# Nanobody mutations at a helical site on a Bacteroidales RNA-binding protein

## The target and its site

The target is an RNA-binding protein from Bacteroidales, or possibly one domain of it.

Target sequence: MDRINARKISDVLKEFLRENKLDRKFKERELMESWEEMVGRTINRSTKKIYIRERKLFVVLSSSVVRNELHMLKEEIVRKLNEKIGEEIITELVLK

The binder is a 112-residue nanobody (VHH), with this starting sequence: EVQLVESGGGLVQAGGSLRLSCVASGIDIEDNYIAWYRQPPGNERDWVATILGENEFYADSVKGRFTVSRDNAKNTLYLQMNSLEPEDTATYYCWDLASEIWGQGTLVTVSS

Computed backbone of the complex, before any changes:
Amino acid sequence: MDRINARKISDVLKEFLRENKLDRKFKERELMESWEEMVGRTINRSTKKIYIRERKLFVVLSSSVVRNELHMLKEEIVRKLNEKIGEEIITELVLK
Amino acid sequence: EVQLVESGGGLVQAGGSLRLSCVASGIDIEDNYIAWYRQPPGNERDWVATILGENEFYADSVKGRFTVSRDNAKNTLYLQMNSLEPEDTATYYCWDLASEIWGQGTLVTVSS
Repeated sequence: MDRINARKISDVLKEFLRENKLDRKFKERELMESWEEMVGRTINRSTKKIYIRERKLFVVLSSSVVRNELHMLKEEIVRKLNEKIGEEIITELVLK
Repeated sequence: EVQLVESGGGLVQAGGSLRLSCVASGIDIEDNYIAWYRQPPGNERDWVATILGENEFYADSVKGRFTVSRDNAKNTLYLQMNSLEPEDTATYYCWDLASEIWGQGTLVTVSS
């Protein structure tokens, strides 16, 4: 592989990684923005903070009643949020 | 003041169908979490189904047989129950998460 081909391959790899990182960040934001749609306004008002880390969606809630009820729905919520995006962005919902 | 009124219960033979209604007042069901629960004779209340946003959620024991739906214009939540079994015999309740109010319930009896 000559010097020109090695540089071209490195540039393609860098661009691929950059595009996938940006694409993932965009999809993570879209998933988090769909939270109100998923849970409705009343439950969303109890949501203090929402973020993604290590493929987990963290949702900090101000009400234990809300947290307990959503706990029963966790697995299905994860599935439906990913389904809306069209790929598996998160693997787990963590209710705090 | 939040009020939930269930109706549609009755006696039905196994394999039959019933449709329950839950009419809400004092809240909009579109913006709130309202769930169907049931209490079998001598047992605790168990979650059955809910609509959250535009998504339907079901307990494993009723998946494929029950369908929850709503009519926002009538402010009413529905539970269509098909292929009923004797173990579905219970008093069925609506519950509103935000107010923590229960309806008075509607009795469903499934005979063998």

Numbering is sequential along each chain and follows no antibody scheme. The site is almost entirely helical, spanning target residues 36–43 and parts of 65–80. It mixes nonpolar side chains, including Val39, Ile43, Val65, Val66 and Leu73, with charged ones such as Glu37, Glu69 and Lys80.

All structures and binding effects described here are computed, not measured. Each candidate carries mutations in the binder and is compared with the baseline, the best design up to that point.

## CDR contacts across the helical face

The first candidate is F57D/E100V. Binder Phe57, in CDR2, packs against target Leu73, Glu76, Ile77 and Lys80, while Glu100, in CDR3, rests on target Val65. Binding-wise, the variant is predicted to be severely impaired, and it yields no reliable pose. Replacing an aromatic ring with a carboxylate beside nonpolar residues is a plausible cause, but the two mutations cannot be separated.

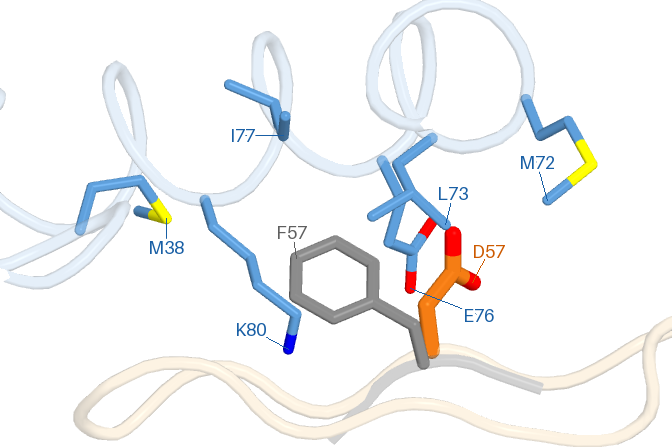
F57D near target Leu73, Glu76, Ile77 and Lys80, with the variant laid onto the baseline pose; in close-ups the old side chain is gray, the new one orange and target residues blue. Here and below, any dashes link polar atoms that lie close in one sampled model; the text goes by what most predictions agree on, which may be fewer bonds.

L97N replaces a CDR3 leucine that lies against target Val65, Val66 and Glu69. Here the mutation sharply lowers predicted binding. The complex cannot be modelled with confidence, probably because a polar amide is a poor partner for the valines.

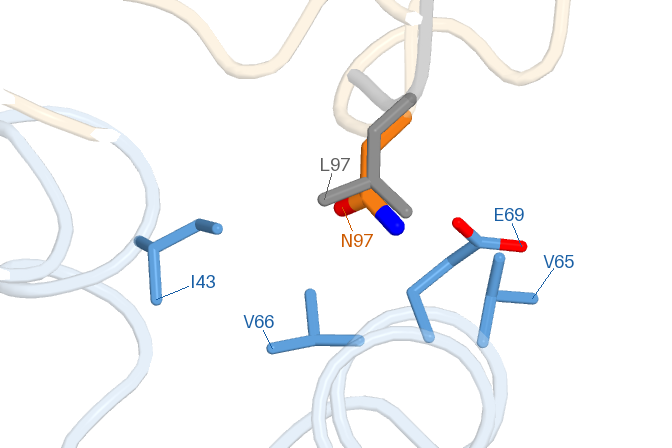
L97N with target Ile43, Val65, Val66 and Glu69.

N32H alters a CDR1 asparagine that hydrogen-bonds to target Thr42. As a result, computed affinity is neither appreciably gained nor lost, and the baseline stays. The histidine only grazes Thr42, suggesting that the hydrogen bond contributes little.

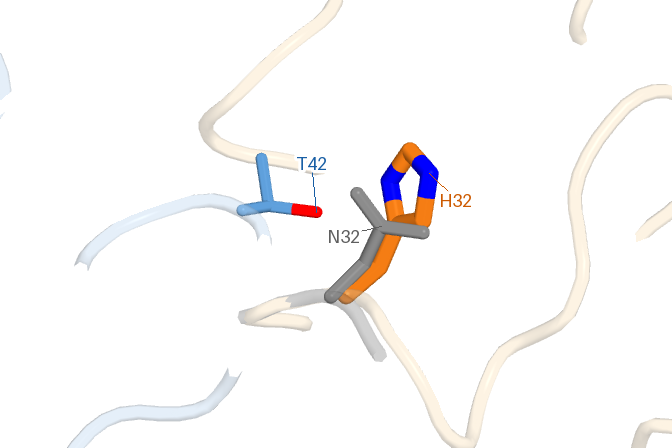
N32H beside target Thr42.

L97E puts an acid in place of the binder leucine on target Val65, Val66 and Glu69. The resulting complex is likely far looser than with the baseline. No dependable pose emerges; glutamate presumably sacrifices nonpolar packing, as asparagine does, and may also repel Glu69.

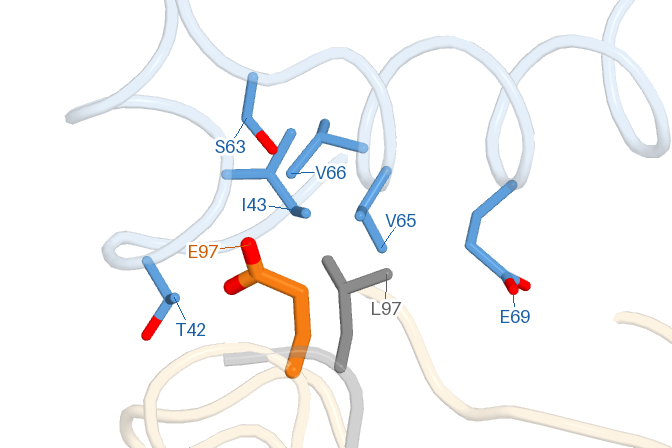
L97E with target Thr42, Ile43, Val65, Val66 and Glu69.

Y33W enlarges a CDR1 tyrosine that packs on target Ile43, Glu69 and Leu73 and hydrogen-bonds to Glu69. In the prediction, this variant is strongly impaired. Tryptophan keeps Ile43 and Leu73 and reaches target Leu70, but loses Glu69, while binder Thr50 comes away from Leu73. Extra bulk apparently cannot substitute for tyrosine's fit and hydroxyl group.

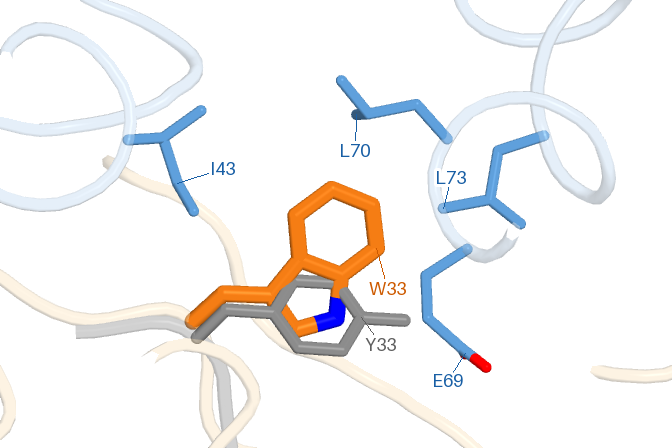
Y33W among target Ile43, Glu69, Leu70 and Leu73.

L52F/F57R changes two CDR2 residues: Leu52, which touches target Val39, and Phe57, which covers target Leu73, Glu76, Ile77 and Lys80. Together the mutations greatly lower modelled binding, leaving the pose uncertain. Crowding at 52 and loss of the ring at 57 could each contribute.

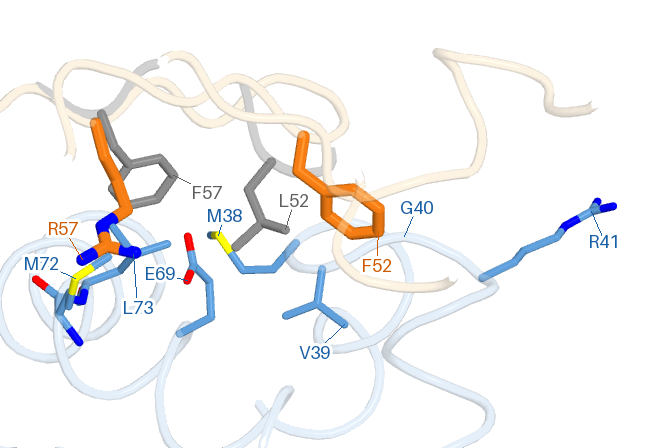
L52F/F57R near target Met38, Val39, Glu69 and Leu73, with the variant laid onto the baseline pose.

A35Y places a large ring at a CDR1 position where alanine only brushes target Glu69. Much of the predicted affinity is lost as a result. The new tyrosine packs on target Glu69 and Met72, but binder Tyr33 abandons Glu69, packing on target Val39 and hydrogen-bonding to the backbone of Val39 and Gly40. The bond from binder Asn32 to target Thr42 also disappears. The added bulk seems to displace a more valuable interaction.

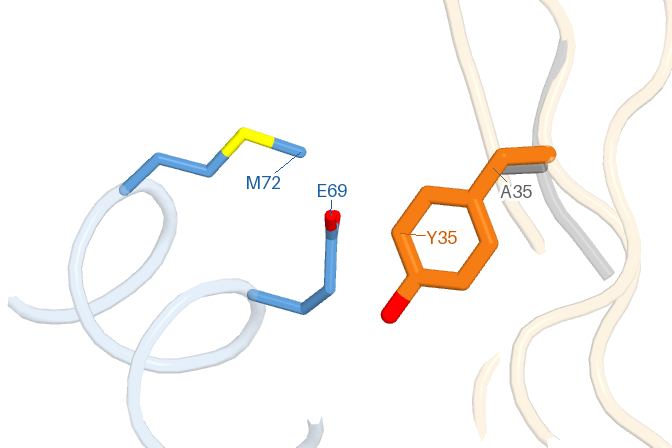
A35Y with target Glu69 and Met72.

## CDR2 and the interface rim

L52A trims the binder leucine that meets target Val39. The complex bearing this mutation is likely tighter, and the candidate becomes the baseline. Alanine still touches Val39. Binder Glu54 now packs on target Glu37 and forms a backbone-to-backbone hydrogen bond with it, while binder Asp31 trades its backbone bond to target Thr42 for one with Arg41. Binder Thr50 loses target Leu73, and binder Leu97 loses target Glu69. A smaller side chain may let CDR2 settle closer to the helix.

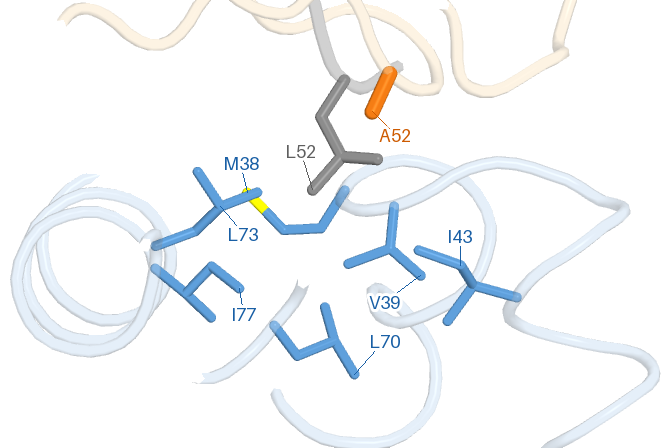
L52A with target Met38, Val39, Ile43 and Leu73.

A52V/E100Q changes the new alanine on target Val39 and the CDR3 glutamate on target Val65. For binding, the variant is predicted to be improved, and both mutations are carried forward. Each new residue keeps its predecessor's partner, although the backbone bonds gained with L52A vanish, as does the bond from binder Asn32 to target Thr42. The contacts do not explain the gain. Valine may fill the space better, or glutamine may help by removing a charge beside a nonpolar residue; neither is tested alone.

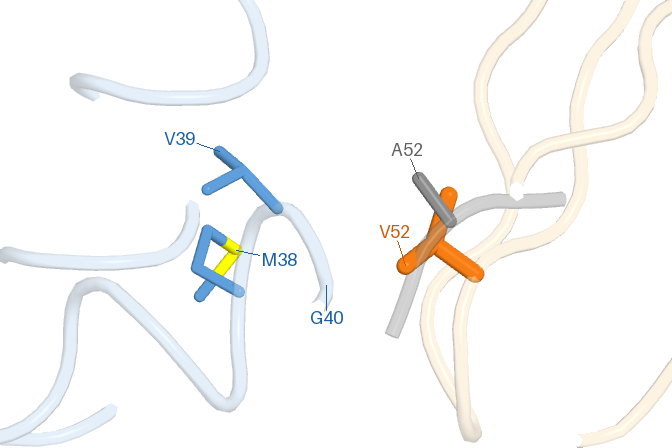
A52V with target Met38, Val39 and Gly40.

E56P affects a CDR2 glutamate whose backbone hydrogen-bonds to target Lys80. Here proline keeps computed binding about steady and is not adopted. The bond persists, consistent with a contact that needs the main chain rather than the glutamate side chain.

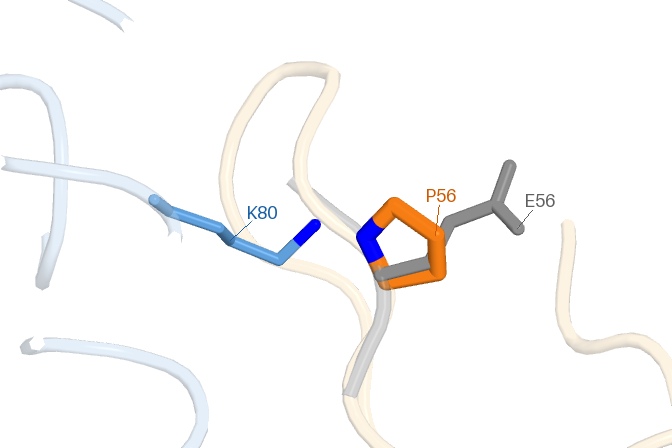
E56P beside target Lys80.

## Aromatic and CDR3 packing

Y33V/F57M removes two binder rings: Tyr33, on target Ile43, Glu69 and Leu73, and Phe57, on target Leu73, Glu76, Ile77 and Lys80. The predicted result is a large loss of affinity, with no credible pose. Both replacements are nonpolar, so hydrophobicity alone appears insufficient at one or both positions.

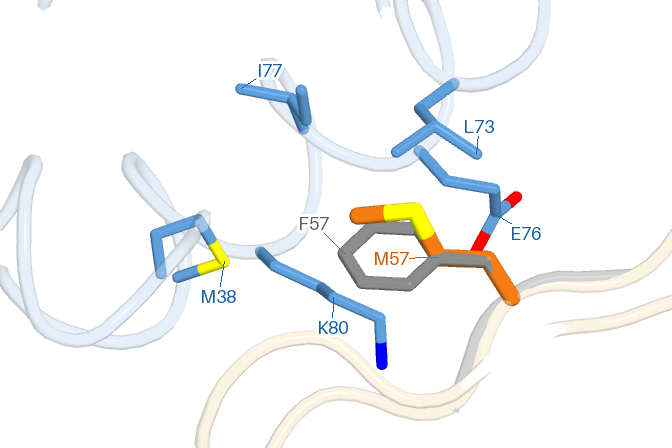
F57M near target Leu73, Glu76, Ile77 and Lys80, with the variant laid onto the baseline pose.

L97F enlarges the CDR3 leucine, which in this baseline contacts target Thr42, Ile43 and Val66. The complex is expected to be much looser, and the binder cannot be placed reliably. Taken with L97N and L97E, this suggests that the position needs leucine's size and shape as well as its nonpolar character.

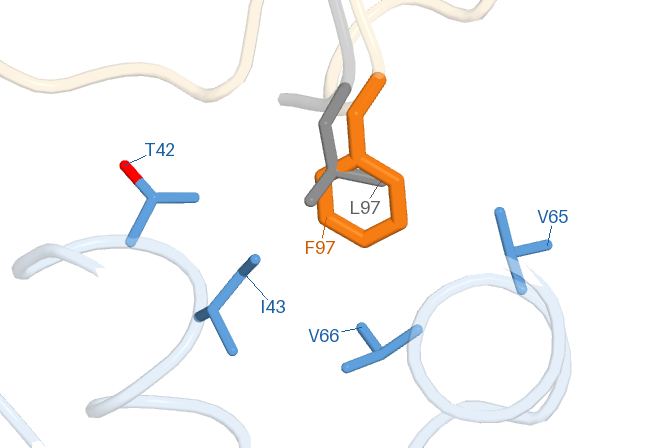
L97F among target Thr42, Ile43, Val65 and Val66.

Q100F replaces the binder glutamine lying on target Val65. In terms of modelled binding, the variant is impaired. Phenylalanine also packs on Val65, so the contacts offer no clear explanation; the ring finds no additional partner.

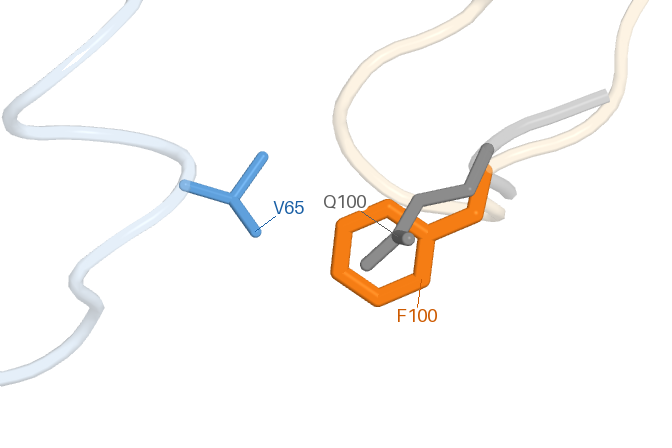
Q100F beside target Val65.

## Around target Glu69, Leu73 and Glu37

T50I changes a CDR2 threonine that makes only glancing contact with target Glu69. Here isoleucine lowers predicted binding. It has no persistent target contact, and binder Asn55 stops packing on target Lys80. The larger side chain may disturb the seating of CDR2.

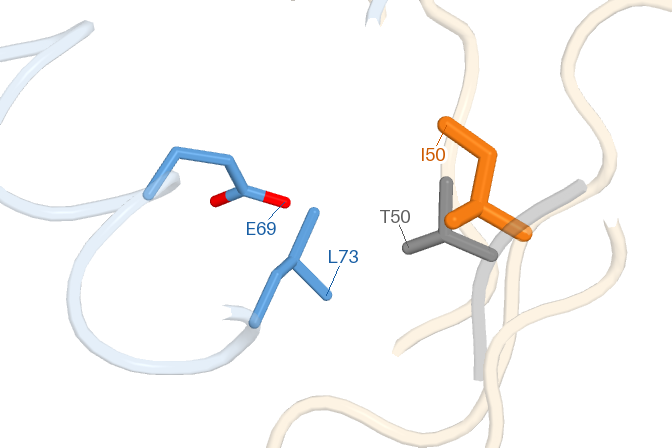
T50I near target Glu69 and Leu73.

F57R, now on its own, replaces the binder ring over target Leu73, Glu76, Ile77 and Lys80. As a result, computed affinity falls steeply, and no trustworthy pose remains. Although arginine could in principle pair with Glu76, the patch seems to require nonpolar ring packing, a reading compatible with every candidate altered at this position.

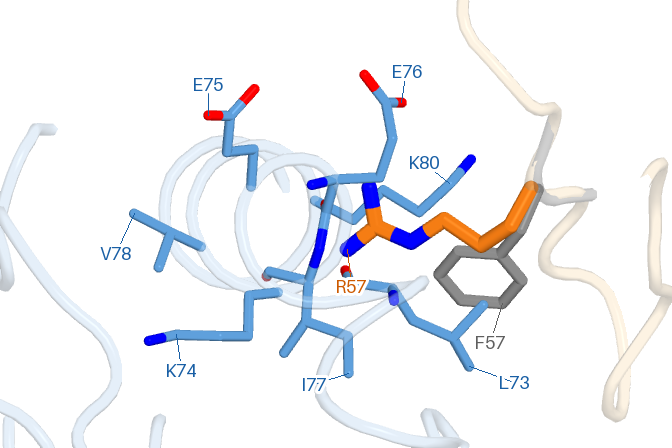
F57R near target Leu73, Glu76, Ile77 and Lys80, with the variant laid onto the baseline pose.

T50K introduces a positive charge where binder Thr50 skims target Glu69. The complex with this binder is likely far looser than with the baseline. Yet lysine forms a salt bridge with Glu69 and packs on target Leu73. Binder Asp31 and Asn32 regain hydrogen bonds to target Thr42, and binder Asn55 bonds to the backbone of target Met38, while binder Leu97 loses Thr42. These contacts hardly account for the decline. As with isoleucine, size may be the problem, compounded here by burying a charge.

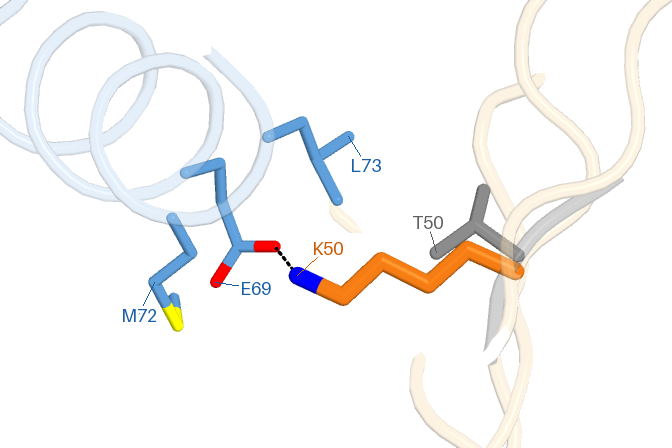
T50K with target Glu69, Met72 and Leu73.

Y33K substitutes lysine for the binder tyrosine that packs on target Ile43, Glu69 and Leu73 and hydrogen-bonds to Glu69. Binding is predicted to be heavily impaired, and the pose is unresolved. Lysine could complement the acid, but like the other replacements here it lacks tyrosine's apparently important combination of ring and hydroxyl.

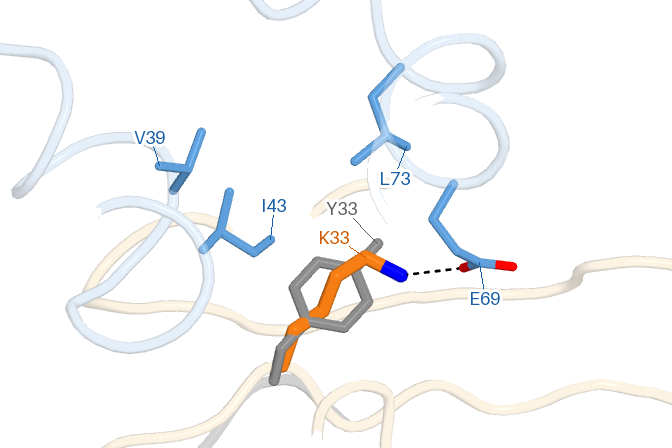
Y33K with target Val39, Ile43, Glu69 and Leu73.

G53N adds a side chain to a CDR2 glycine that has no lasting contact with the target. Here the mutation raises predicted binding and joins the baseline. The asparagine hydrogen-bonds to the backbone of target Glu37, and binder Asn55 gains a hydrogen bond to the same residue. These neutral polar contacts probably secure the loop at the rim without disturbing the central packing.

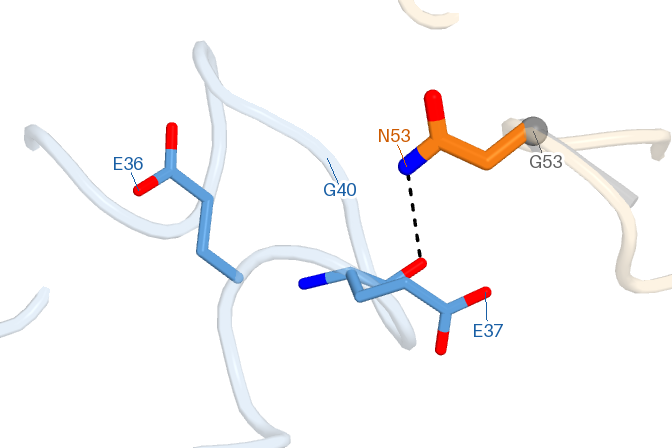
G53N with target Glu36, Glu37 and Gly40.

A35K/E56D changes binder Ala35, in marginal contact with target Glu69, and binder Glu56, whose backbone bonds to target Lys80. With this pair, modelled affinity is substantially lost, and the baseline is retained. Lys35 packs on Glu69 and forms a salt bridge with it, and Asp56 adds a salt bridge to Lys80 while keeping the backbone bond. However, binder Tyr37 loses its hydrogen bond to Glu69, and binder Trp95 loses target Val65 and Glu69. Crowding at 35 would echo A35Y, although a contribution from E56D cannot be excluded.

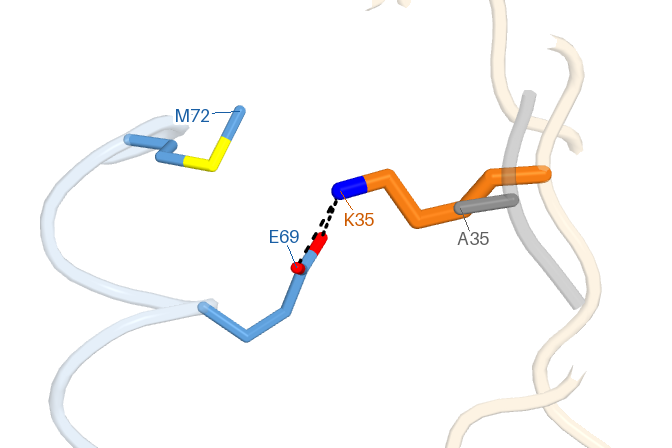
A35K with target Glu69 and Met72.

## The assembled interface

The best design overall carries L52V/G53N/E100Q relative to the start. It is predicted to bind far better than the starting nanobody, and its interface is modelled with confidence.

Final sequence: EVQLVESGGGLVQAGGSLRLSCVASGIDIEDNYIAWYRQPPGNERDWVATIVNENEFYADSVKGRFTVSRDNAKNTLYLQMNSLEPEDTATYYCWDLASQIWGQGTLVTVSS

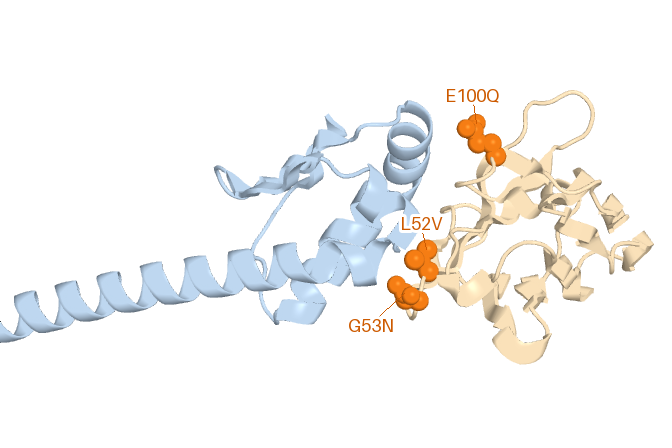
The whole final complex, with the target pale blue, the binder pale orange and the side chains that differ from the start as orange spheres.

The predictions favor a binder that keeps tyrosine at 33 to cover target Ile43 and Leu73 and bond to Glu69, phenylalanine at 57 over target Leu73 and Ile77, and leucine at 97 against target Thr42, Ile43, Val65 and Val66. Binder Tyr37 and Trp95 also engage target Glu69, and binder Trp47 lies on target Met72 and Leu73, although these three are never mutated.

At the rim, the favored choices are a small nonpolar residue at binder position 52 facing target Val39 and an asparagine at 53 bonding to the backbone of target Glu37. Glutamine is preferred over phenylalanine at 100, while positions 32 and 56 each tolerate a substitution.

The predictions argue against enlarging binder positions 35 and 50, and against placing charges at 33, 57 or 97. Every candidate that brings a lysine toward target Glu69 is predicted to bind far worse, even when a salt bridge forms. That acid appears best served by the neutral tyrosine hydroxyls already around it.